Researcher: Our minibinder covers a surface of helices and adjoining loops on a bacterial 6-phospho 3-hexuloisomerase.

The target sequence is: METSQYLSEVIKELQFVPQLISDTESEQLIHSIAAANKVFVAGAGRSGFMIRSLAMRLMHMGIQAYVVGETVTPGLSEGDLLIIGSGSGETKSLASMADKAKKLGASLALLTTSPESTIGKLADIIVKLPGAPKDPSNKNYQTIQPMGSLFEQTLLLYGDALVLRTMKLRKLTSESMYGQHANLE

The starting binder is: DNMTPEEYFIYMRFYAMRLTPAYADPARRGAVKRQAERQFEEEKRKYPGNERLLRRLERIVRSL

Co-folded model of the target and the binder:
Amino acid sequence: METSQYLSEVIKELQFVPQLISDTESEQLIHSIAAANKVFVAGAGRSGFMIRSLAMRLMHMGIQAYVVGETVTPGLSEGDLLIIGSGSGETKSLASMADKAKKLGASLALLTTSPESTIGKLADIIVKLPGAPKDPSNKNYQTIQPMGSLFEQTLLLYGDALVLRTMKLRKLTSESMYGQHANLE
Amino acid sequence: DNMTPEEYFIYMRFYAMRLTPAYADPARRGAVKRQAERQFEEEKRKYPGNERLLRRLERIVRSL
Repeated sequence: METSQYLSEVIKELQFVPQLISDTESEQLIHSIAAANKVFVAGAGRSGFMIRSLAMRLMHMGIQAYVVGETVTPGLSEGDLLIIGSGSGETKSLASMADKAKKLGASLALLTTSPESTIGKLADIIVKLPGAPKDPSNKNYQTIQPMGSLFEQTLLLYGDALVLRTMKLRKLTSESMYGQHANLE
Repeated sequence: DNMTPEEYFIYMRFYAMRLTPAYADPARRGAVKRQAERQFEEEKRKYPGNERLLRRLERIVRSL
């Protein structure tokens, strides 16, 4: 099987993702991002790269978005949102970060395959994403990819879809506010 | 008369508070309102002369 054929198989796996995404969970995340004073993102390994891509898109829209651990980041405080991307929801450094965020009065969002995880139990918003690593005991397991690759790909693409939806909602909200302005002026 | 981009983001932050899961939860709704009140006091200190923005934010906070 050549590289192009493997890419075709990866795309086939991704085609099942949209039917597994909750629009309710997605809207909860979008509203929490909009309500946040600052948004911080964190993740480990490849999940970390994918969640940083989301932070960049949020910054492009004018949201104060930061990657935890960068040299020039402000402190997390009450009214802020921490978004963690973690397939397992069990990464020790991320769990410690989540616990600290909650103690500071910040909101916590988790994008994960495992809502019942350690971090999931702390989260205010959970978005369940498919792509859990291979598990021979799981009859719904259908990936040829190693480790959590499907989750990581889903995290990137989901982030892009979330941004598109956010842009749409902003346009509708602006139109509503314009009407109120004109009537009152 | 149009909001600047900064004013728009401030307004939308307050507007979105009622749309969060925290606000939908009766046990957490009071904390959301108290957070909005604290943030409104901060905006009053930052923009004391922007009466139009502050009036809009106050309406939101009172409605929470």

Modeller: Every structure and outcome here is computed, and none is measured in an assay. Each step is compared with the parent sequence, meaning the best design so far.

Researcher: What does Gln39Arg do, in the binder's second helix?

Modeller: It is predicted to strengthen binding greatly. Glutamine only grazes the target's Gly79, whereas arginine hydrogen-bonds to Asn37 and the backbone of Ala35 and Ala36. Its long reach and hydrogen-bond donors probably suit this loop, though contacts also shift elsewhere. Arg39 joins the parent sequence.

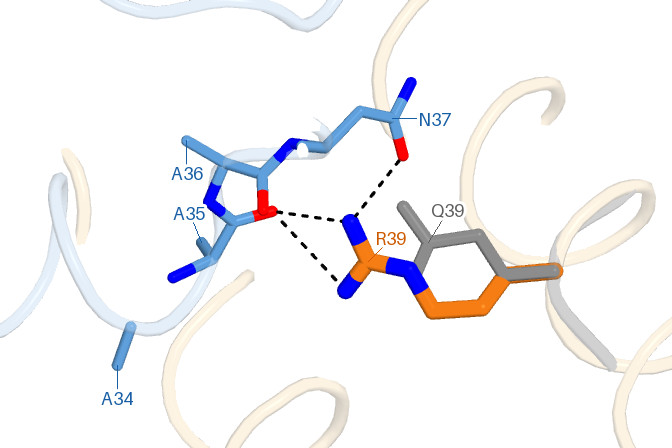
Gln39Arg near the target's Ala34 to Asn37, with the old binder overlaid on the new pose, the old side chain gray, the new one orange and target residues blue. Each close-up shows one of several predicted models, with close polar atoms joined by dashes; the text counts only contacts that most of the models share.

Researcher: And Phe9Tyr, in the first helix?

Modeller: That comes out ahead in the prediction and is carried forward. Phenylalanine rests against the target's Gly62, Ile63 and Arg170, while tyrosine keeps only Arg170. The added hydroxyl shows no hydrogen bond, so the contacts leave the gain unexplained.

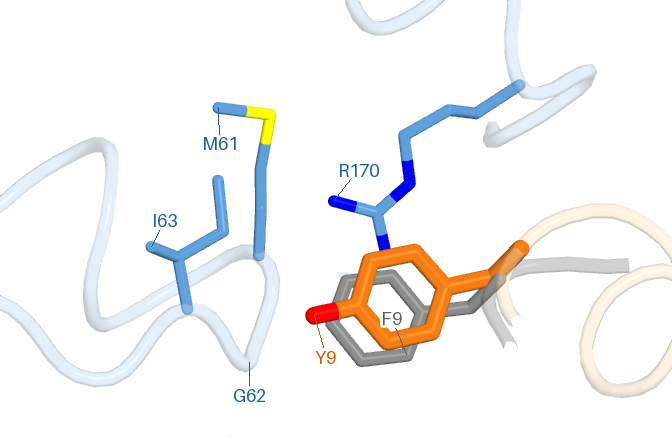
Phe9Tyr with the target's Met61, Gly62, Ile63 and Arg170.

Researcher: What about Ala16Gly, further along that helix?

Modeller: The design is far less likely to bind, by the model, so alanine stays. Its methyl group sits against the target's His31, and with glycine no reliable pose emerges. Glycine removes that group and tends to loosen helices, and either effect could be responsible.

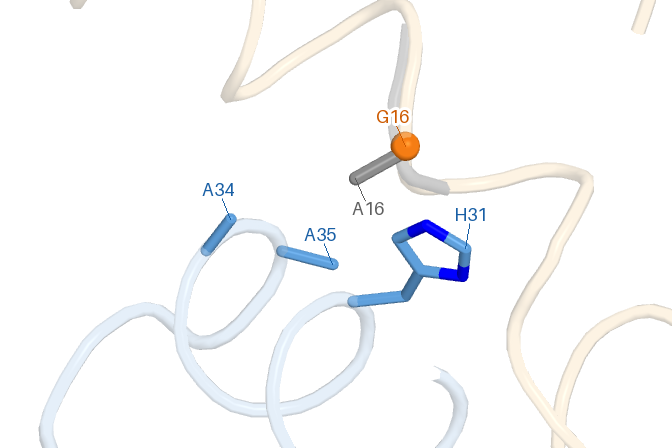
Ala16Gly overlaid on the parent's pose, beside the target's His31, Ala34 and Ala35.

Researcher: Back at binder position 9, how does Tyr9Glu fare?

Modeller: It is predicted to be very harmful, and we keep tyrosine. The ring lies against the target's Arg170, but the glutamate variant cannot be placed with confidence. Although an acid might seem a natural partner for arginine, this spot appears to prefer a broad aromatic surface.

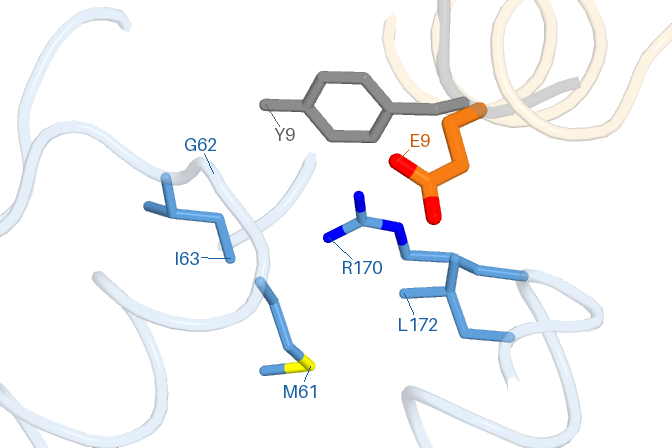
Tyr9Glu overlaid on the parent's pose, near the target's Met61, Gly62, Ile63 and Arg170.

Researcher: What happens with Met12Tyr, also in the first helix?

Modeller: This change is expected to help, and it enters the parent sequence. Methionine just brushes the target's Ala34. Tyrosine packs against Ala34 and His31 and hydrogen-bonds to the histidine, while the binder's Arg13 gains contact with Ala34. The ring plausibly fills space that methionine leaves open.

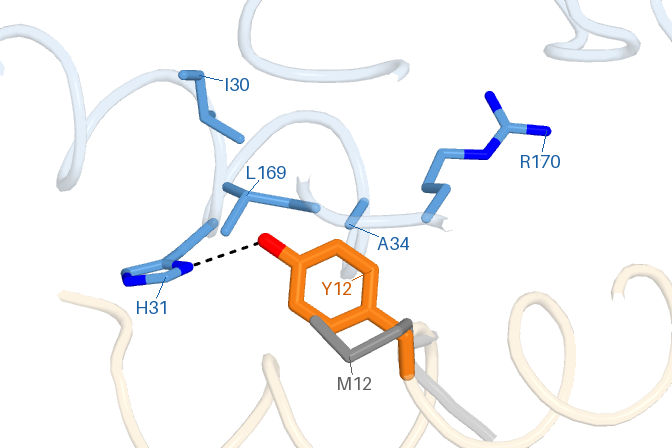
Met12Tyr among the target's Ile30, His31, Ala34, Leu169 and Arg170.

Researcher: And Met17Phe, in the same helix?

Modeller: The prediction is essentially unchanged, so methionine remains. Both side chains lean on the target's Ala35, and the ring finds no new partner. The binder's Arg39 picks up a hydrogen bond to the Ala36 backbone, without evident benefit.

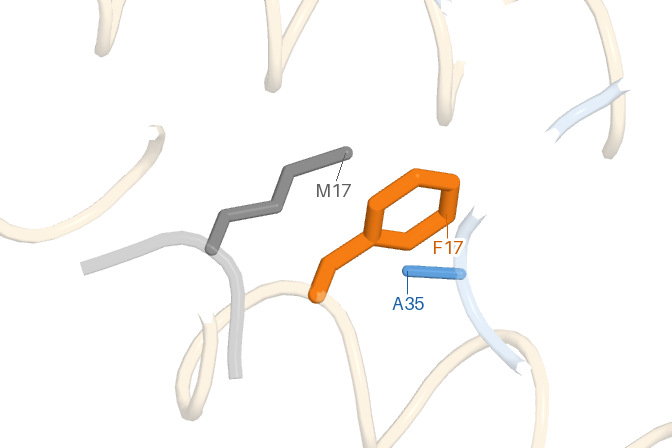
Met17Phe beside the target's Ala35.

Researcher: In the second helix, what does Gln35Leu do?

Modeller: It is predicted to weaken binding and is dropped. Glutamine hydrogen-bonds to the target's Asn37 and the backbone of Ala35 and Gly79. Leucine still touches Asn37 but has no polar group for those bonds, and the binder's Arg39 loses its bond to Asn37 too. New contacts elsewhere, including a salt bridge from the binder's Arg34 to the target's Glu78, apparently fail to compensate.

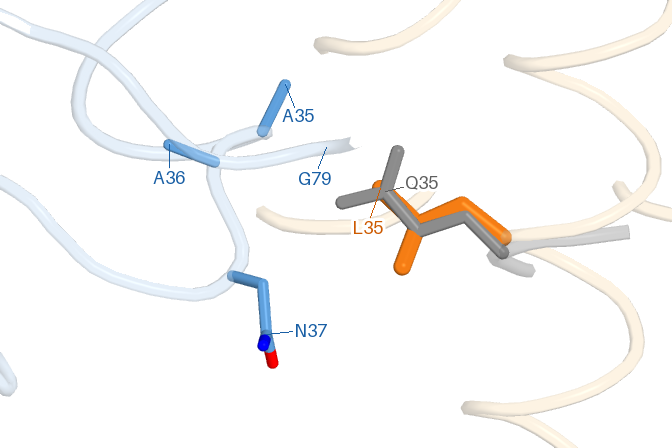
Gln35Leu with the target's Ala35, Ala36, Asn37 and Gly79.

Researcher: How about Arg13Lys, in the first helix?

Modeller: Lysine comes out behind in the prediction, so arginine stays. Both touch the target's Ala34, but only arginine hydrogen-bonds to the backbone of Ala34 and Ala36. Since the charge is the same, the forked guanidinium group and its reach probably make the difference.

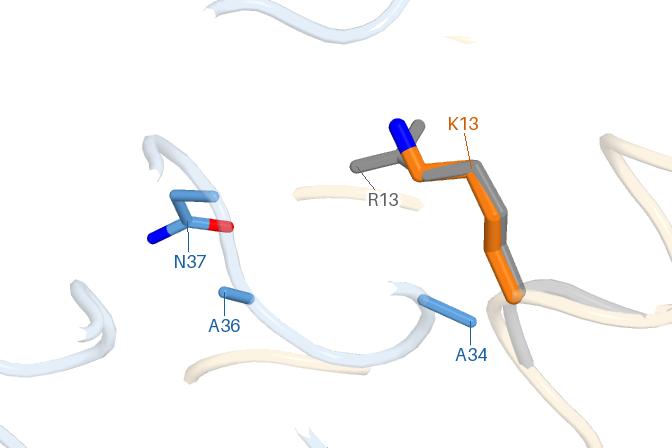
Arg13Lys with the target's Ala34, Ala36 and Asn37.

Researcher: What follows from Tyr12Phe in the binder?

Modeller: It is predicted to be harmless, with no real gain, and the parent keeps tyrosine. The ring gives up its hydrogen bond and packing with the target's His31, holds on to Ala34, and settles against Ile30, Leu169, Arg170 and Thr173. The hydroxyl therefore seems dispensable, perhaps because the new packing offsets its loss.

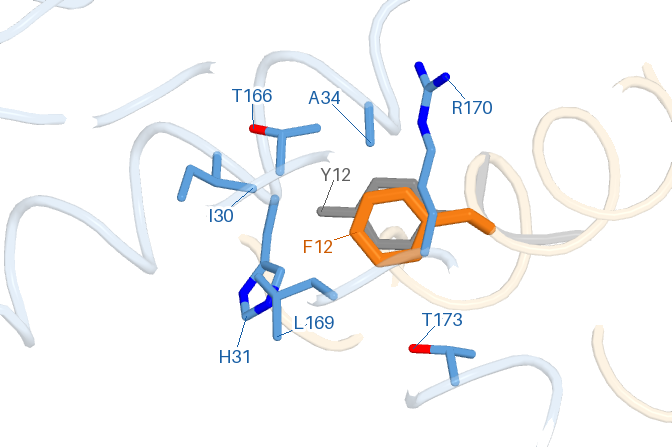
Tyr12Phe, with the old binder overlaid on the new pose, near the target's Ile30, His31, Ala34, Leu169, Arg170 and Thr173.

Researcher: And Tyr8Phe, a turn earlier in that helix?

Modeller: The design is about equally likely to bind, by the model, and the change is not adopted. Tyrosine lies against the target's Leu169 and Arg170 and hydrogen-bonds to the Leu169 backbone. Phenylalanine rests on Met177 instead, so this ring too seems able to find an alternative partner.

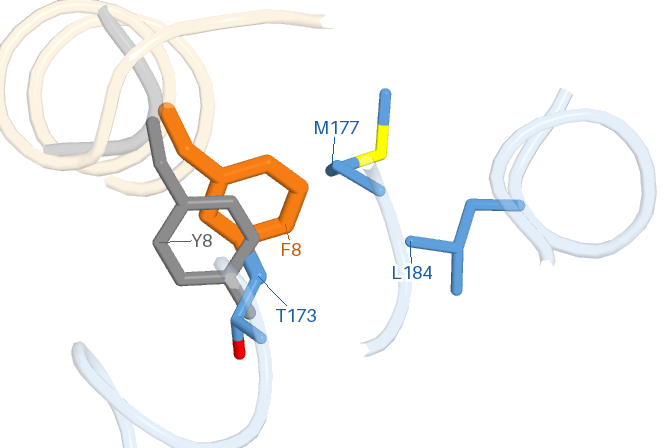
Tyr8Phe, with the old binder overlaid on the new pose, near the target's Thr173, Met177 and Leu184.

Researcher: Returning to the second helix, what about Gln35Asp?

Modeller: That is expected to hurt, so glutamine stays. Its hydrogen bonds to the target's Ala35, Asn37 and Gly79 give way to a glancing contact with Gly79, and the binder's Arg39 again loses its bond to Asn37. Aspartate is shorter and, like leucine, cannot donate a side-chain hydrogen bond, which may explain both results.

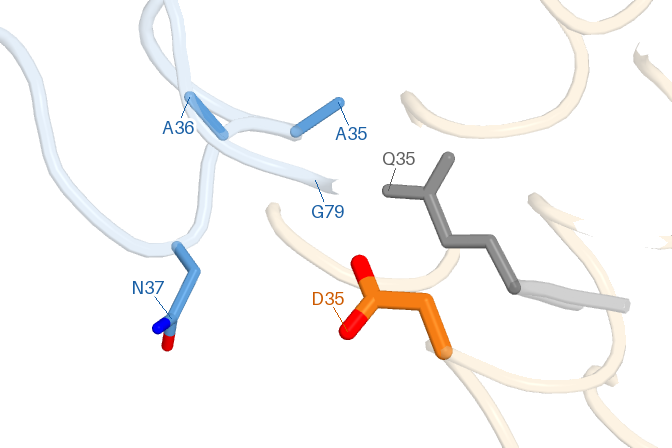
Gln35Asp with the target's Ala35, Ala36, Asn37 and Gly79.

Researcher: What does Pro21Leu do, in the loop after the binder's first helix?

Modeller: It comes out far behind in the prediction and is discarded. Proline nestles against the target's Asp124 and Ile125, whereas leucine holds no stable contact, despite some new ones elsewhere in the binder. Proline's ring restricts the backbone and may shape the loop to fit.

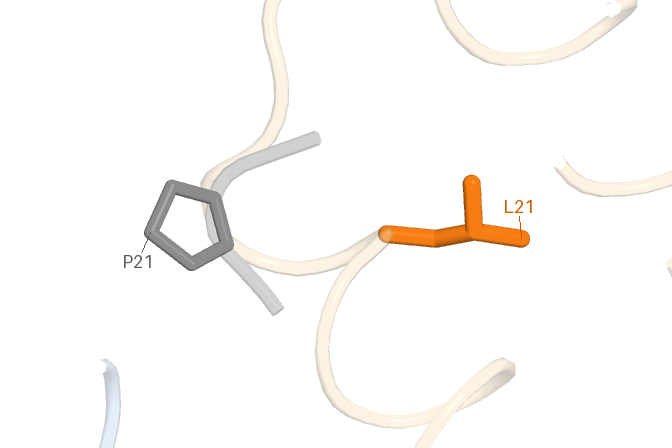
Pro21Leu, with the old binder overlaid on the new pose and no target residue near enough to draw.

Researcher: And Ala31Asp, in the binder's second helix?

Modeller: The change is predicted to be harmful, and alanine remains. Alanine sits against the target's Glu78, so aspartate brings negative charges together, and they presumably repel. The binder's Tyr12 also loses its packing against the target's His31.

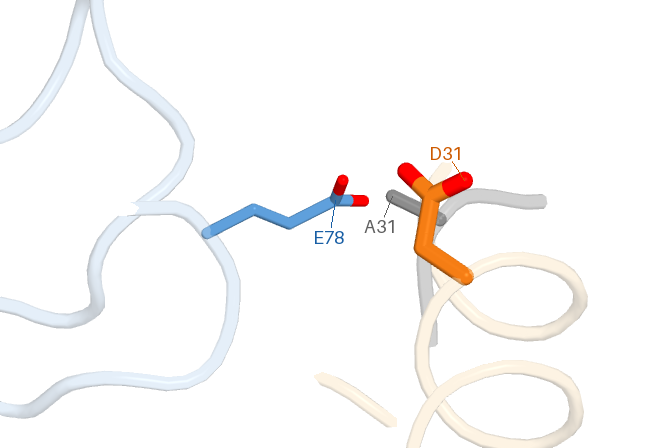
Ala31Asp beside the target's Glu78.

Researcher: How does Pro21Phe fare in the binder's loop?

Modeller: It is predicted to weaken binding sharply, so we retain proline. In place of the fit against the target's Asp124 and Ile125, there is no dependable pose at all. Together with leucine, this suggests that greater hydrophobic bulk cannot replace proline's compact, rigid shape.

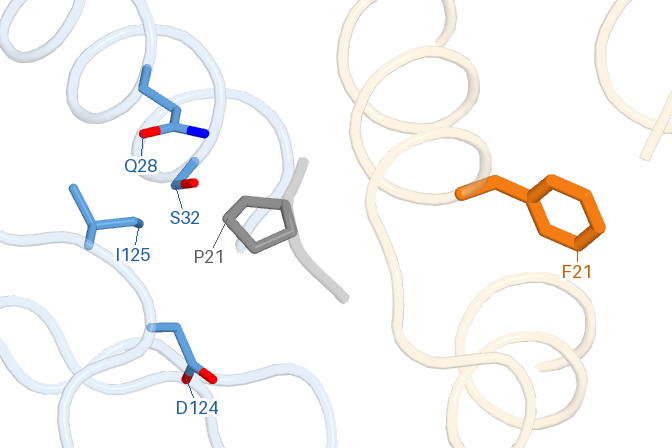
Pro21Phe overlaid on the parent's pose, near the target's Gln28, Ser32, Asp124 and Ile125.

Researcher: What about Arg28Leu, in the second helix?

Modeller: Leucine makes the design much less likely to bind, by the model, and is rejected. Arginine forms a salt bridge with the target's Asp124 and a hydrogen bond to Ser107, while leucine has no lasting contact. Those interactions seem to outweigh any repulsion between the arginine and the target's nearby Lys102.

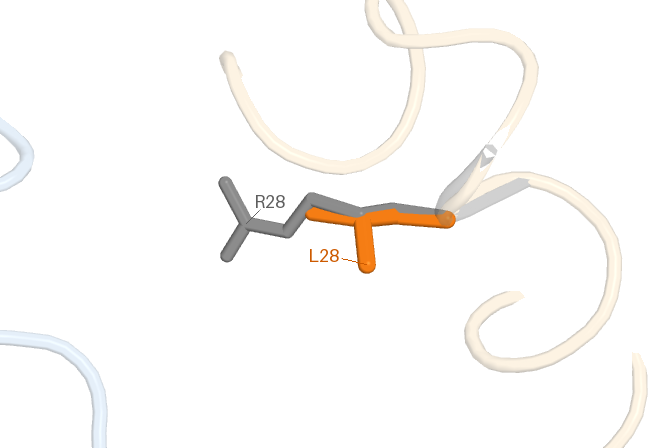
Arg28Leu, with the old binder overlaid on the new pose and no target residue near enough to draw.

Researcher: Which design is best overall?

Modeller: The one carrying Phe9Tyr/Met12Tyr/Gln39Arg. It comes out far ahead of the starting binder in the prediction, with a confidently modelled interface.

Its sequence is: DNMTPEEYYIYYRFYAMRLTPAYADPARRGAVKRQAERRFEEEKRKYPGNERLLRRLERIVRSL

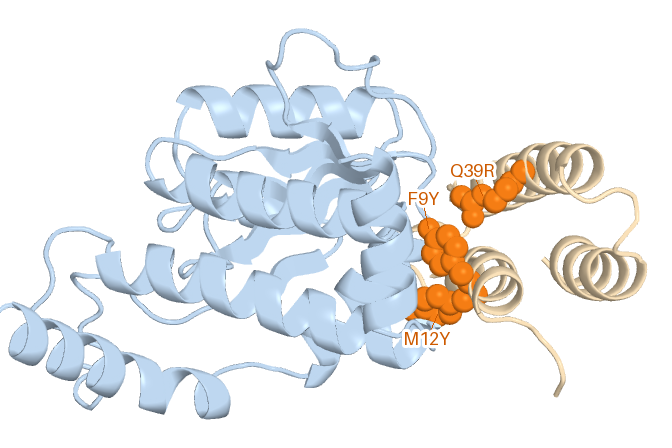
The final complex, with the target pale blue, the binder pale orange and the side chains that differ from the start as orange spheres.

Researcher: So what does this target want from a binder?

Modeller: The predictions favor long hydrogen-bond donors facing the target's stretch from Ala34 to Asn37, namely the binder's Arg13, Gln35 and Arg39. They also favor Arg28 opposite the target's Asp124, with Pro21 against Asp124 and Ile125.

Along the binder's first helix, they favor tyrosine at 9, an aromatic ring at 12 and alanine at 16. Tyrosine and phenylalanine do about equally well at 8 and 12, as do methionine and phenylalanine at 17.

They argue against acids at binder positions 9, 31 and 35, lysine at 13, glycine at 16, bulky replacements for Pro21, and leucine in place of the polar side chains at 28 and 35.